# Mutating a nanobody against the Spo0A C-terminal domain

The target is a sporulation initiation factor Spo0A C-terminal domain-containing protein from an unclassified Anaerotruncus.

Target sequence: MTETPLQPIYSLKELLRILHISKAYDGYPLLVTAVELAMEDEDRLLRVTKLLYPEIARRHGTSTVCVQKNLRKVIAVCWEHDGKNRIQAISGLCYEQKPTPEIFIGILADYMEKIQRGGKSR

Starting nanobody, numbered sequentially along the chain: EVQLVESGGGLVQAGGSLGLSCSASGLTFSLYFMGWYRQAPGKQREFVARIFLASLIKYADTVKGRFTISRDNAKNTVYLQMNSLKPEDTAVYYCSSRLSDDEQYWGQGTLVTVSS

Structure prediction before any mutation:
């Protein structure tokens, strides 16, 4: 493990803090669950309305419409508050447009996979 | 228009190694799940590997530990490093790009022959 800013991140909570994603948003706990589910099975990101949102809704006692709405809101707030640069810092990629929820969640899941493996491979 | 072009196929001895590449154009490459499928003569096309970004990766059980998928988003290229090749790996290998179950594109394929 290195001491660089991107390497000391050990948890999804710290990653979300660096992205300036506030715990005050209703979408925050939904996003945490979404990232964890995507890390378990990335196929969920290919079929979010059938494989991801229903499971999030079930775990949080809410509707799939509510899940989608709150996730979109959290992502929009992040993007409007200099999220492009922060996303580039954690992913190494440049985006011209606000990512969809599946892409945003995928970026976070990809980063968490990297840090959980110690950054040694891939 | 989306174009996926595979290269690197050829003849290799069992136990050997071969690297495939796939160049993509006509899409925002970094946003797509990129993957490899293969089709042996007389068989159905089967999944080999898929990657999102750099680290969100899935392999078929039959190739896990022997094949490595990677990508270079700056060059719009996805790679498949195939090690410890077996005659049963003989197939036409296809590059795939995928945004969802409903949006998937294919390359023309590149032939890999593994001789015993």
């Amino acid at each position: 493990m290195t001491e660089t800013p991107l390497q000391p991140i050990y948890s999804l909570k710290e990653l979300l803090r660096i992205l300036h994603i506030s715990k005050a948003y209703d979408g925050y706990p939904l996003l945490v669950t979404a990232v964890e589910l995507a890390m378990e099975d990335e196929d969920r990101l290919l079929r979010v309305t059938k494989l991801l949102y229903p499971e999030i809704a079930r775990r949080h006692g809410t509707s799939t419409v509510c899940v989608q709405k709150n996730l979109r809101k959290v992502i929009a707030v992040c993007w409007e508050h200099d999220g492009k640069n922060r996303i580039q810092a954690i992913s190494g990629l440049c985006y011209e447009q606000k990512p969809t929820p599946e892409i945003f969640i995928g970026i976070l899941a990809d980063y968490m996979e990297k840090i959980q493996r110690g950054g040694k491979s891939r | 228009e989306v174009q996926l072009v595979e290269s690197g196929g050829g003849l290799v001895q069992a136990g050997g190694s071969l690297g495939l590449s796939c160049s993509a154009s006509g899409l925002t490459f970094s946003l797509y799940f990129m993957g490899w499928y293969r089709q042996a003569p007389g068989k159905q096309r089967e999944f080999v590997a898929r990657i999102f970004l750099a680290s969100l990766i899935k392999y078929a059980d039959t190739v896990k530990g022997r094949f490595t998928i990677s990508r270079d988003n700056a060059k719009n290229t996805v790679y498949l490093q195939m090690n410890s090749l077996k005659p049963e790996d003989t197939a036409v290998y296809y590059c795939s790009s995928r945004l969802s179950d409903d949006e998937q594109y294919w390359g023309q394929g590149t032939l890999v022959t593994v001789s015993s």

All structures and binding changes here come from computational prediction, and none is measured.

## Candidate 1: S55R

Binder S55, in CDR2, hydrogen-bonds through its backbone to target D110 and rests against target K114. With arginine here, predicted affinity rises sharply, and this becomes the reference.

R55 keeps the backbone bond, adds a salt bridge to D110 and lies along target E113 and K114. Reaching the acidic side chain probably outweighs the repulsion from K114.

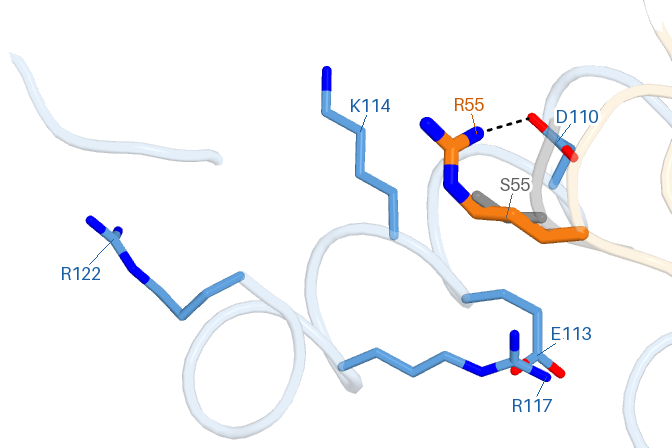
S55R beside target D110, E113, K114 and R117, with the old side chain gray, the new one orange and target residues blue. Dashes in these pictures mark polar contacts in a single prediction; the text goes by what most predictions agree on, which may be fewer bonds.

## Candidate 2: S30I/A54P/R98K/L99R

Binder S30 in CDR1 touches target L93, and A54 in CDR2 makes a backbone bond to target D110. In CDR3, R98 contacts target L46 near the like-charged R47, while L99 only grazes L46. The candidate outperforms the reference in silico and replaces it, carrying all four mutations forward.

I30 spans target L93 and Y95, a greasy patch suited to isoleucine. P54 gives up the backbone bond, K98 stays on L46, and R99 brushes target L46, T100 and E102. Better hydrophobic cover may help, but no mutation is isolated.

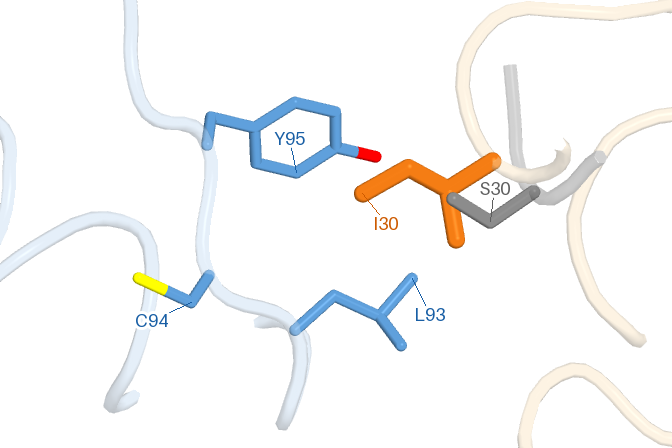
S30I with target L93, C94 and Y95.

## Candidate 3: R50G

Binder R50, in CDR2, forms a salt bridge with target D43 and leans on target L46. Predicted affinity falls steeply, so R50 stays.

Glycine makes no lasting contact. Arginine seems to do two jobs here, pairing its charge with the acid while its long stem covers the leucine.

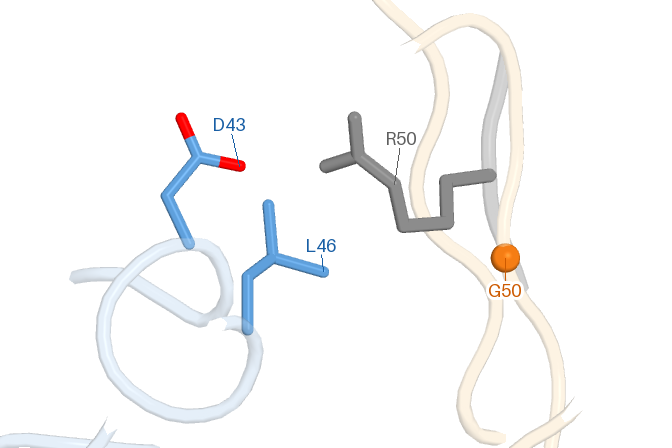
R50G with target D43 and L46.

## Candidate 4: I30L/L53N/K58Y/S100Q

Binder I30 covers target L93 and Y95, L53 in CDR2 sits on target G106, I107 and D110, and K58 pairs with target D41 and D43. Binder S100, in CDR3, hydrogen-bonds to the target backbone at L45, L46 and V48. The candidate underperforms badly in silico and is dropped.

No reliable binding mode emerges. A polar residue on the I107 patch, or a glutamine too long for serine's bonds, could be responsible.

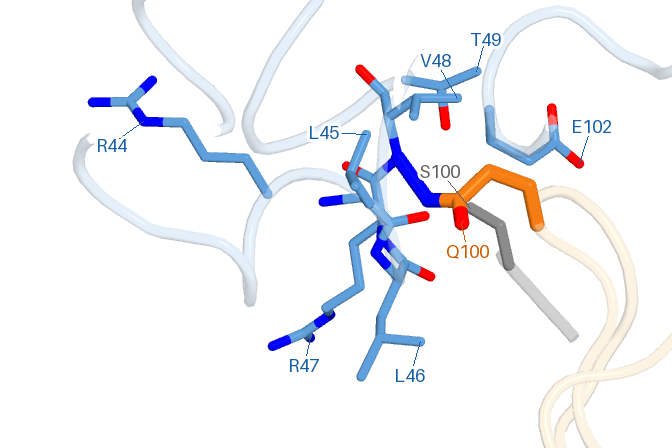
S100Q with target residues R44 to T49 and E102.

## Candidate 5: F52W/I57V/K58T

In CDR2, binder F52 contacts target L45, I103 and G106, I57 skims target E42, and K58 bridges to target D41 and D43. Predicted affinity is about level, and the reference stands.

W52 keeps the phenylalanine's partners and adds target E102, V57 remains peripheral, and T58 loses the salt bridges. Those bridges look dispensable, unless the tryptophan compensates for them.

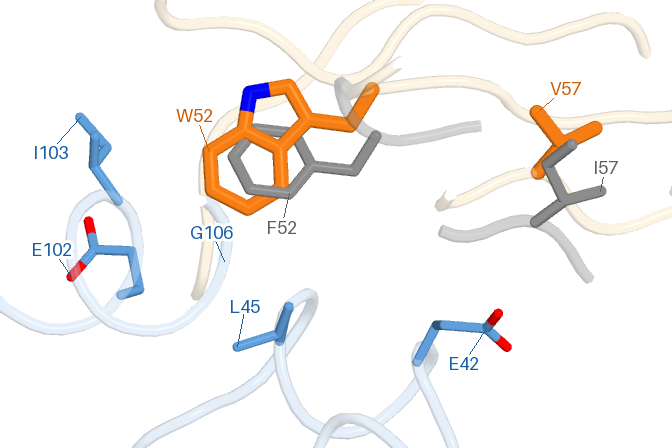
F52W and I57V with target E42, L45, E102, I103 and G106.

## Candidate 6: L53I/R55K/D101L

Binder L53 lies on target G106, I107 and D110, and R55 pairs with D110. Binder D101, in CDR3, bonds backbone to backbone with target L46 and also hydrogen-bonds to target V48 and T49. Predicted affinity drops far below the reference, which is kept.

The complex has no dependable pose. Leucine cannot make aspartate's side-chain hydrogen bonds, a plausible cause, although the two conservative swaps may also contribute.

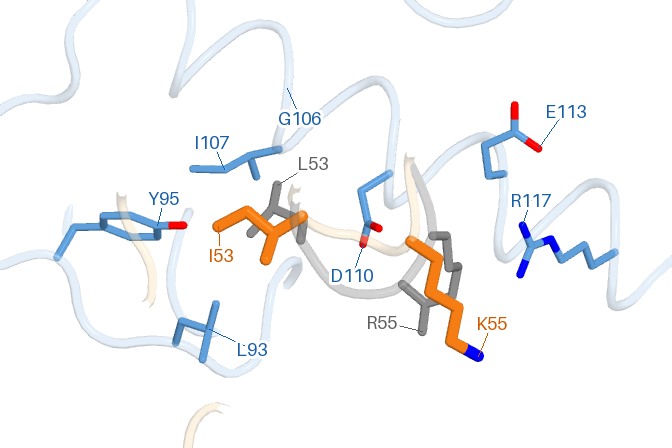
R55K and L53I, overlaid on the reference pose, with target L93, Y95, G106, I107, D110 and E113.

## Candidate 7: F33I/L53F/S100K

Binder F33, in CDR1, covers target L45 and L46. Binder L53 rests on the target helix at G106, I107 and D110, and S100 bonds to the target backbone around L46. In silico, this set underperforms by a wide margin and is discarded.

I33 holds only L46, while F53 adds target L93. K100 finds no stable partner, and binder D101 loses its bonds to the target backbone. The CDR3 disruption is a likely cause, perhaps compounded by the smaller residue at 33.

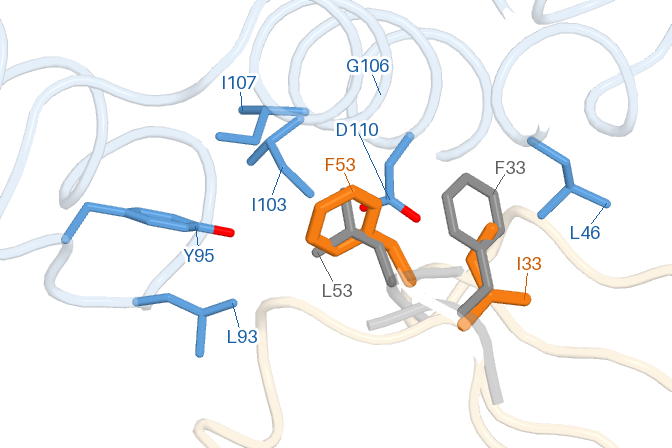
L53F and F33I with target L46, L93, Y95, I103, G106, I107 and D110.

## Candidate 8: L31M/R99N/S100Y/D101R

Binder L31, in CDR1, touches target Y95 and I103. Binder R99 lies loosely near target L46, T100 and E102, while S100 and D101 hydrogen-bond along the target from L45 to T49. A large fall in predicted affinity follows, leaving the reference unchanged.

M31 retains only Y95, N99 and R101 have no steady partners, and Y100 lies against target T100 and E102. The bulky replacements probably cannot reproduce the close bonding of serine and aspartate.

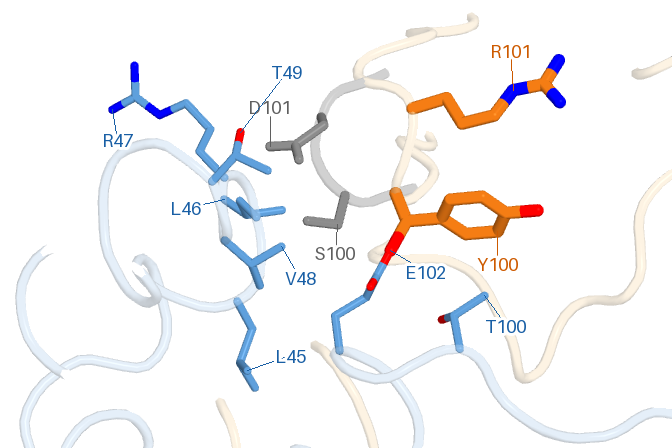
S100Y and D101R with target residues L45 to T49, T100 and E102.

## Candidate 9: L53R/L56R/R99P/S100F

Binder L53 and L56 in CDR2 together cover target G106, I107, A109 and D110, with L56 also touching target E42. Binder R99 makes glancing contacts, and S100 bonds to the target backbone. The candidate heavily underperforms in silico and is not kept.

No trustworthy pose is found. Arginines may fit the flat helix face poorly despite the nearby acids, while proline and phenylalanine may distort CDR3.

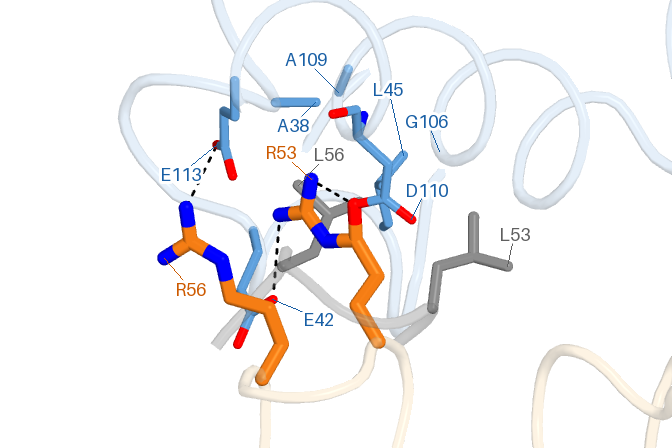
L53R and L56R with target E42, L45, G106, A109, D110 and E113.

## Candidate 10: F52W/L53R/R55G

Binder F52 meets target L45, I103 and G106, L53 covers target G106, I107 and D110, and R55 supplies the salt bridge to D110. Predicted affinity falls a long way, and the reference holds.

The binder's placement is uncertain. Since W52 is tolerated in candidate 5, suspicion falls on the charge introduced at 53 and the side chain removed at 55.

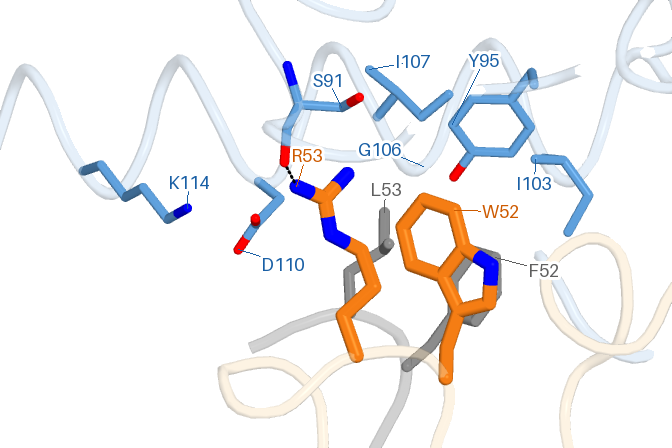
L53R and F52W with target Y95, I103, G106, I107 and D110.

## Candidate 11: L56D

Binder L56 sits among target E42, G106, A109 and D110. With aspartate, the design underperforms markedly in silico, so leucine remains.

D56 stays close to E42 and D110 but no longer covers G106 or A109. It likely pays twice, through lost nonpolar contact and through repulsion between acids.

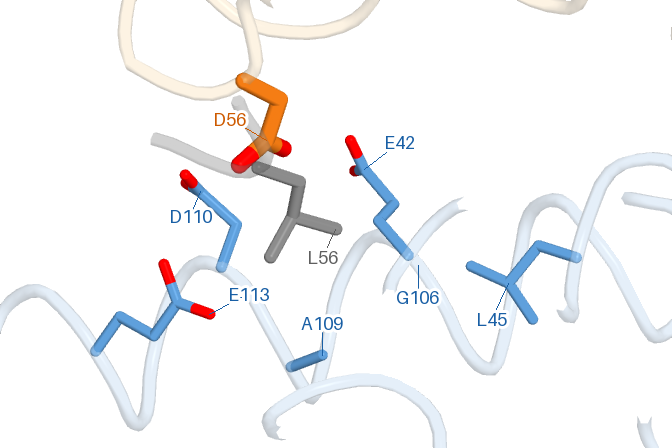
L56D with target E42, L45, G106, A109, D110 and E113.

## Candidate 12: D101E

Binder D101 contacts target R47 and T49 and hydrogen-bonds to target L46, V48 and T49. Predicted affinity falls sharply, and the mutation is rejected.

E101 keeps the T49 bonds but loses those to the backbone of L46 and V48. The charge is unchanged, so the extra methylene probably spoils a tight geometric fit.

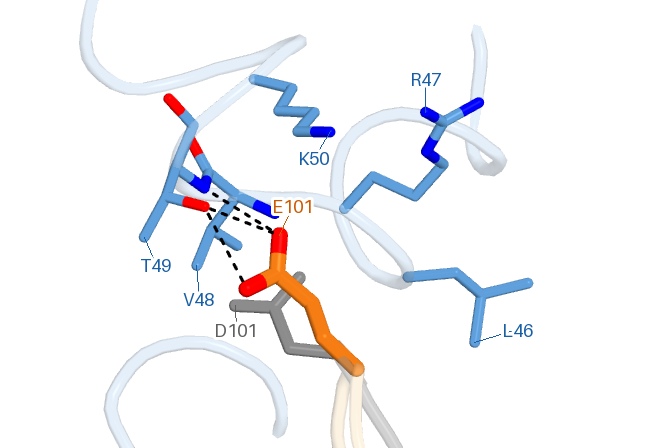
D101E with target L46, R47, V48, T49 and K50.

## Candidate 13: F33L/R55E/R99Y

Binder F33 lies over target L45 and L46, R55 pairs with target D110, and R99 skirts target L46, T100 and E102. This combination greatly underperforms the reference in silico and is set aside.

The prediction gives no credible pose. Charge reversal beside target D110 and E113 is a natural suspect, but the other mutations may share the blame.

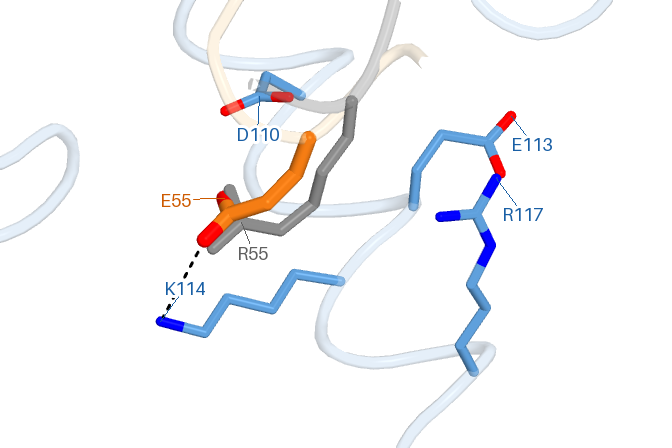
R55E with target D110, E113, K114 and R117.

## Candidate 14: R55Q/I57M/D101E

Binder R55 bridges to target D110, I57 hardly reaches target E42, and D101 bonds to target L46, V48 and T49. The loss in predicted affinity is large, and nothing carries forward.

Q55 keeps the backbone bond and packing without the salt bridge, and M57 stays marginal. E101 bonds only to T49, while binder S100 lets go of target L45 and L46. D101E is costly alone, so the glutamine's share is unclear.

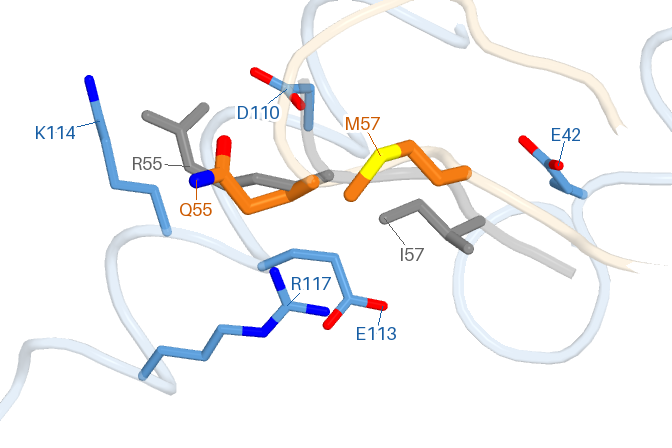
R55Q and I57M with target E42, D110, E113, K114 and R117.

## Candidate 15: F29I/L31N/F52L

Binder F29, in CDR1, has no stable target contact. Binder L31 touches target Y95 and I103, and F52 touches target L45, I103 and G106. Predicted affinity rises, and the candidate becomes the reference with all three mutations.

I29 remains off the interface, N31 keeps Y95, and L52 keeps I103. Binder I30, K98 and S100 gain backbone-involving hydrogen bonds with target Y95, L46 and R47, respectively. The loops may settle more snugly, although direct packing shrinks and no single mutation can be credited.

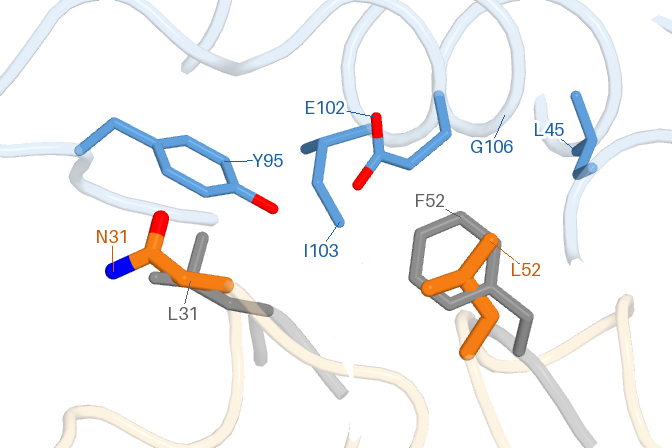
F52L and L31N with target L45, Y95, E102, I103 and G106.

## Candidate 16: N31P/R55K/L56Y

Binder N31 rests on target Y95, R55 pairs with target D110, and L56 contacts target E42 and G106. In silico, the candidate underperforms severely, and the reference is retained.

The pose shifts. P31 still meets Y95, but K55 has no steady contact and Y56 keeps only E42. Lysine may not substitute for arginine, or the bulky tyrosine may push CDR2 off the helix.

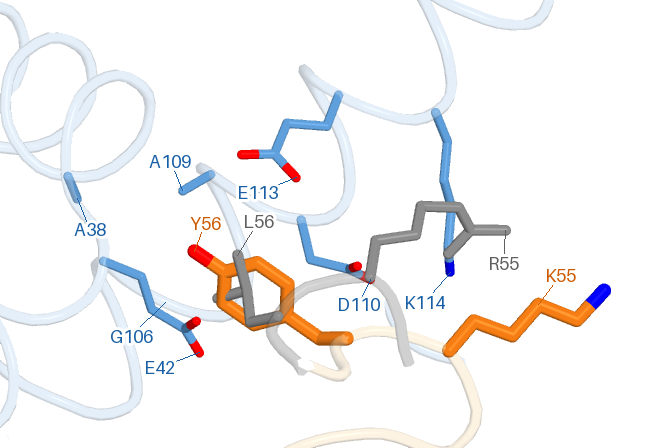
L56Y and R55K with target E42, G106, A109, D110, E113 and K114.

## Candidate 17: L53F

Binder L53 lies against target G106, I107 and D110. Predicted affinity is essentially unchanged, and the reference keeps leucine.

F53 extends to target L93 and I103, while binder L52 loses I103, so the gain may be offset. This tolerance suggests that the other mutations drive the loss in candidate 7.

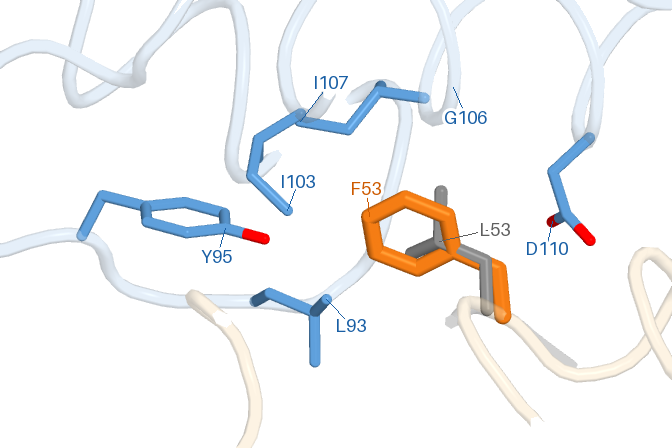
L53F with target L93, Y95, I103, G106, I107 and D110.

## Candidate 18: R99Y

Binder R99 makes only faint contact with target L46, T100 and E102. Tyrosine brings a steep fall in predicted affinity and is not adopted.

Y99 lies against target T100, but binder K98 and S100 lose hydrogen bonds to the target backbone at L46, and S100 also to L45. Binder D101 now sits near the like-charged target E102. Position 99 seems to matter through the placement of its neighbors.

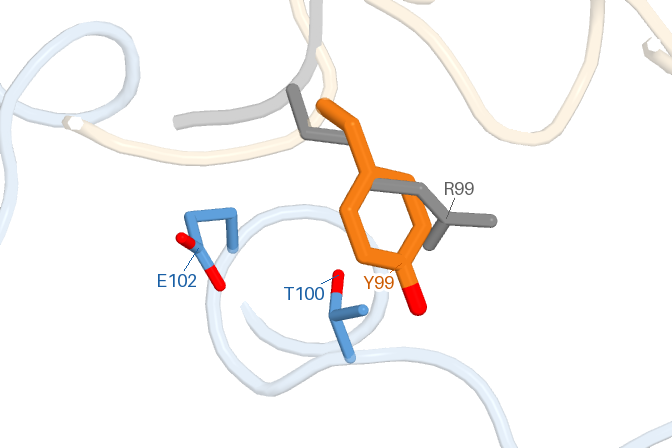
R99Y with target T100 and E102.

## Candidate 19: D101Y

Binder D101 hydrogen-bonds to target L46, V48 and T49 and touches target R47. The mutant underperforms in silico, and aspartate stays.

Y101 merely rests on T49, and binder K98 and S100 lose backbone bonds to target L46 and L45. Packing apparently cannot replace the polar network, though the contacts do not explain why this loss is milder than that of D101E.

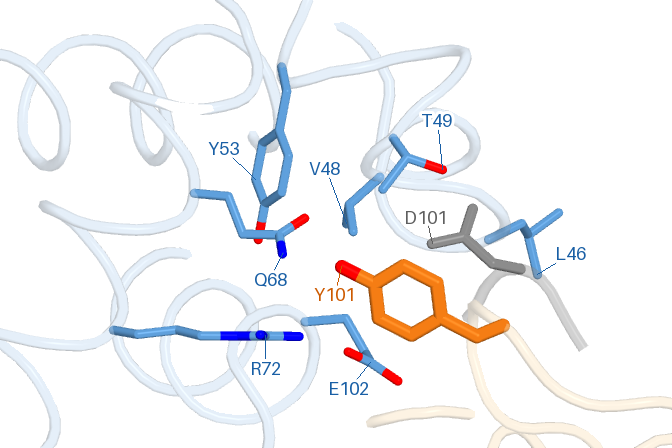
D101Y with target L46, V48, T49 and E102.

## What the predictions favor

The best design is candidate 15, which carries F29I/S30I/L31N/F52L/A54P/S55R/R98K/L99R. It far outperforms the starting nanobody in silico, and its interface is confidently predicted.

Final sequence: EVQLVESGGGLVQAGGSLGLSCSASGLTIINYFMGWYRQAPGKQREFVARILLPRLIKYADTVKGRFTISRDNAKNTVYLQMNSLKPEDTAVYYCSSKRSDDEQYWGQGTLVTVSS

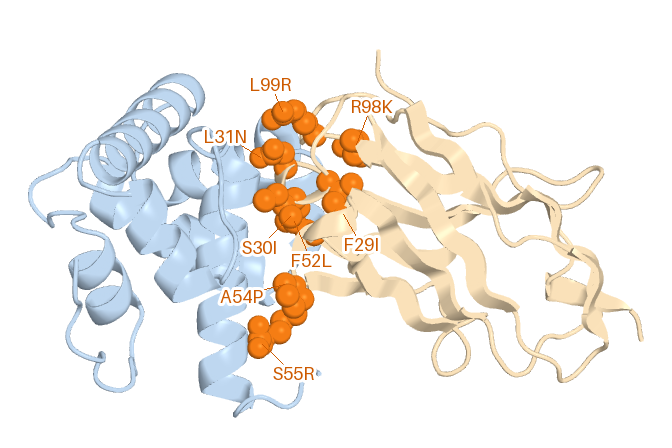
The final complex, with the target pale blue, the binder pale orange and side chains that differ from the start as orange spheres.

In CDR2, the predictions favor arginines at binder 50 and 55, pairing with target D43 and D110. Between them, the target face at I103, G106 and I107 suits hydrophobic side chains: leucine or an aromatic at binder 52, leucine or phenylalanine at 53, and leucine at 56. Binder 57 and 58 appear more forgiving.

In CDR3, the favored residues are the short, polar S100 and D101, which hydrogen-bond along target L45 to T49, with K98 and R99 beside them. In CDR1, the best design uses I30 to cover target L93 and Y95 and F33 to cover target L45 and L46, although neither position is tested alone.

The predictions disfavor stripping the side chain from binder 50, placing an acid at 56 between target E42 and D110, putting tyrosine at 99, or lengthening the aspartate at 101, even to glutamate. Larger residues at binder 100, polar ones at 53 and replacements for R55 also fare poorly, though only in combination with other mutations.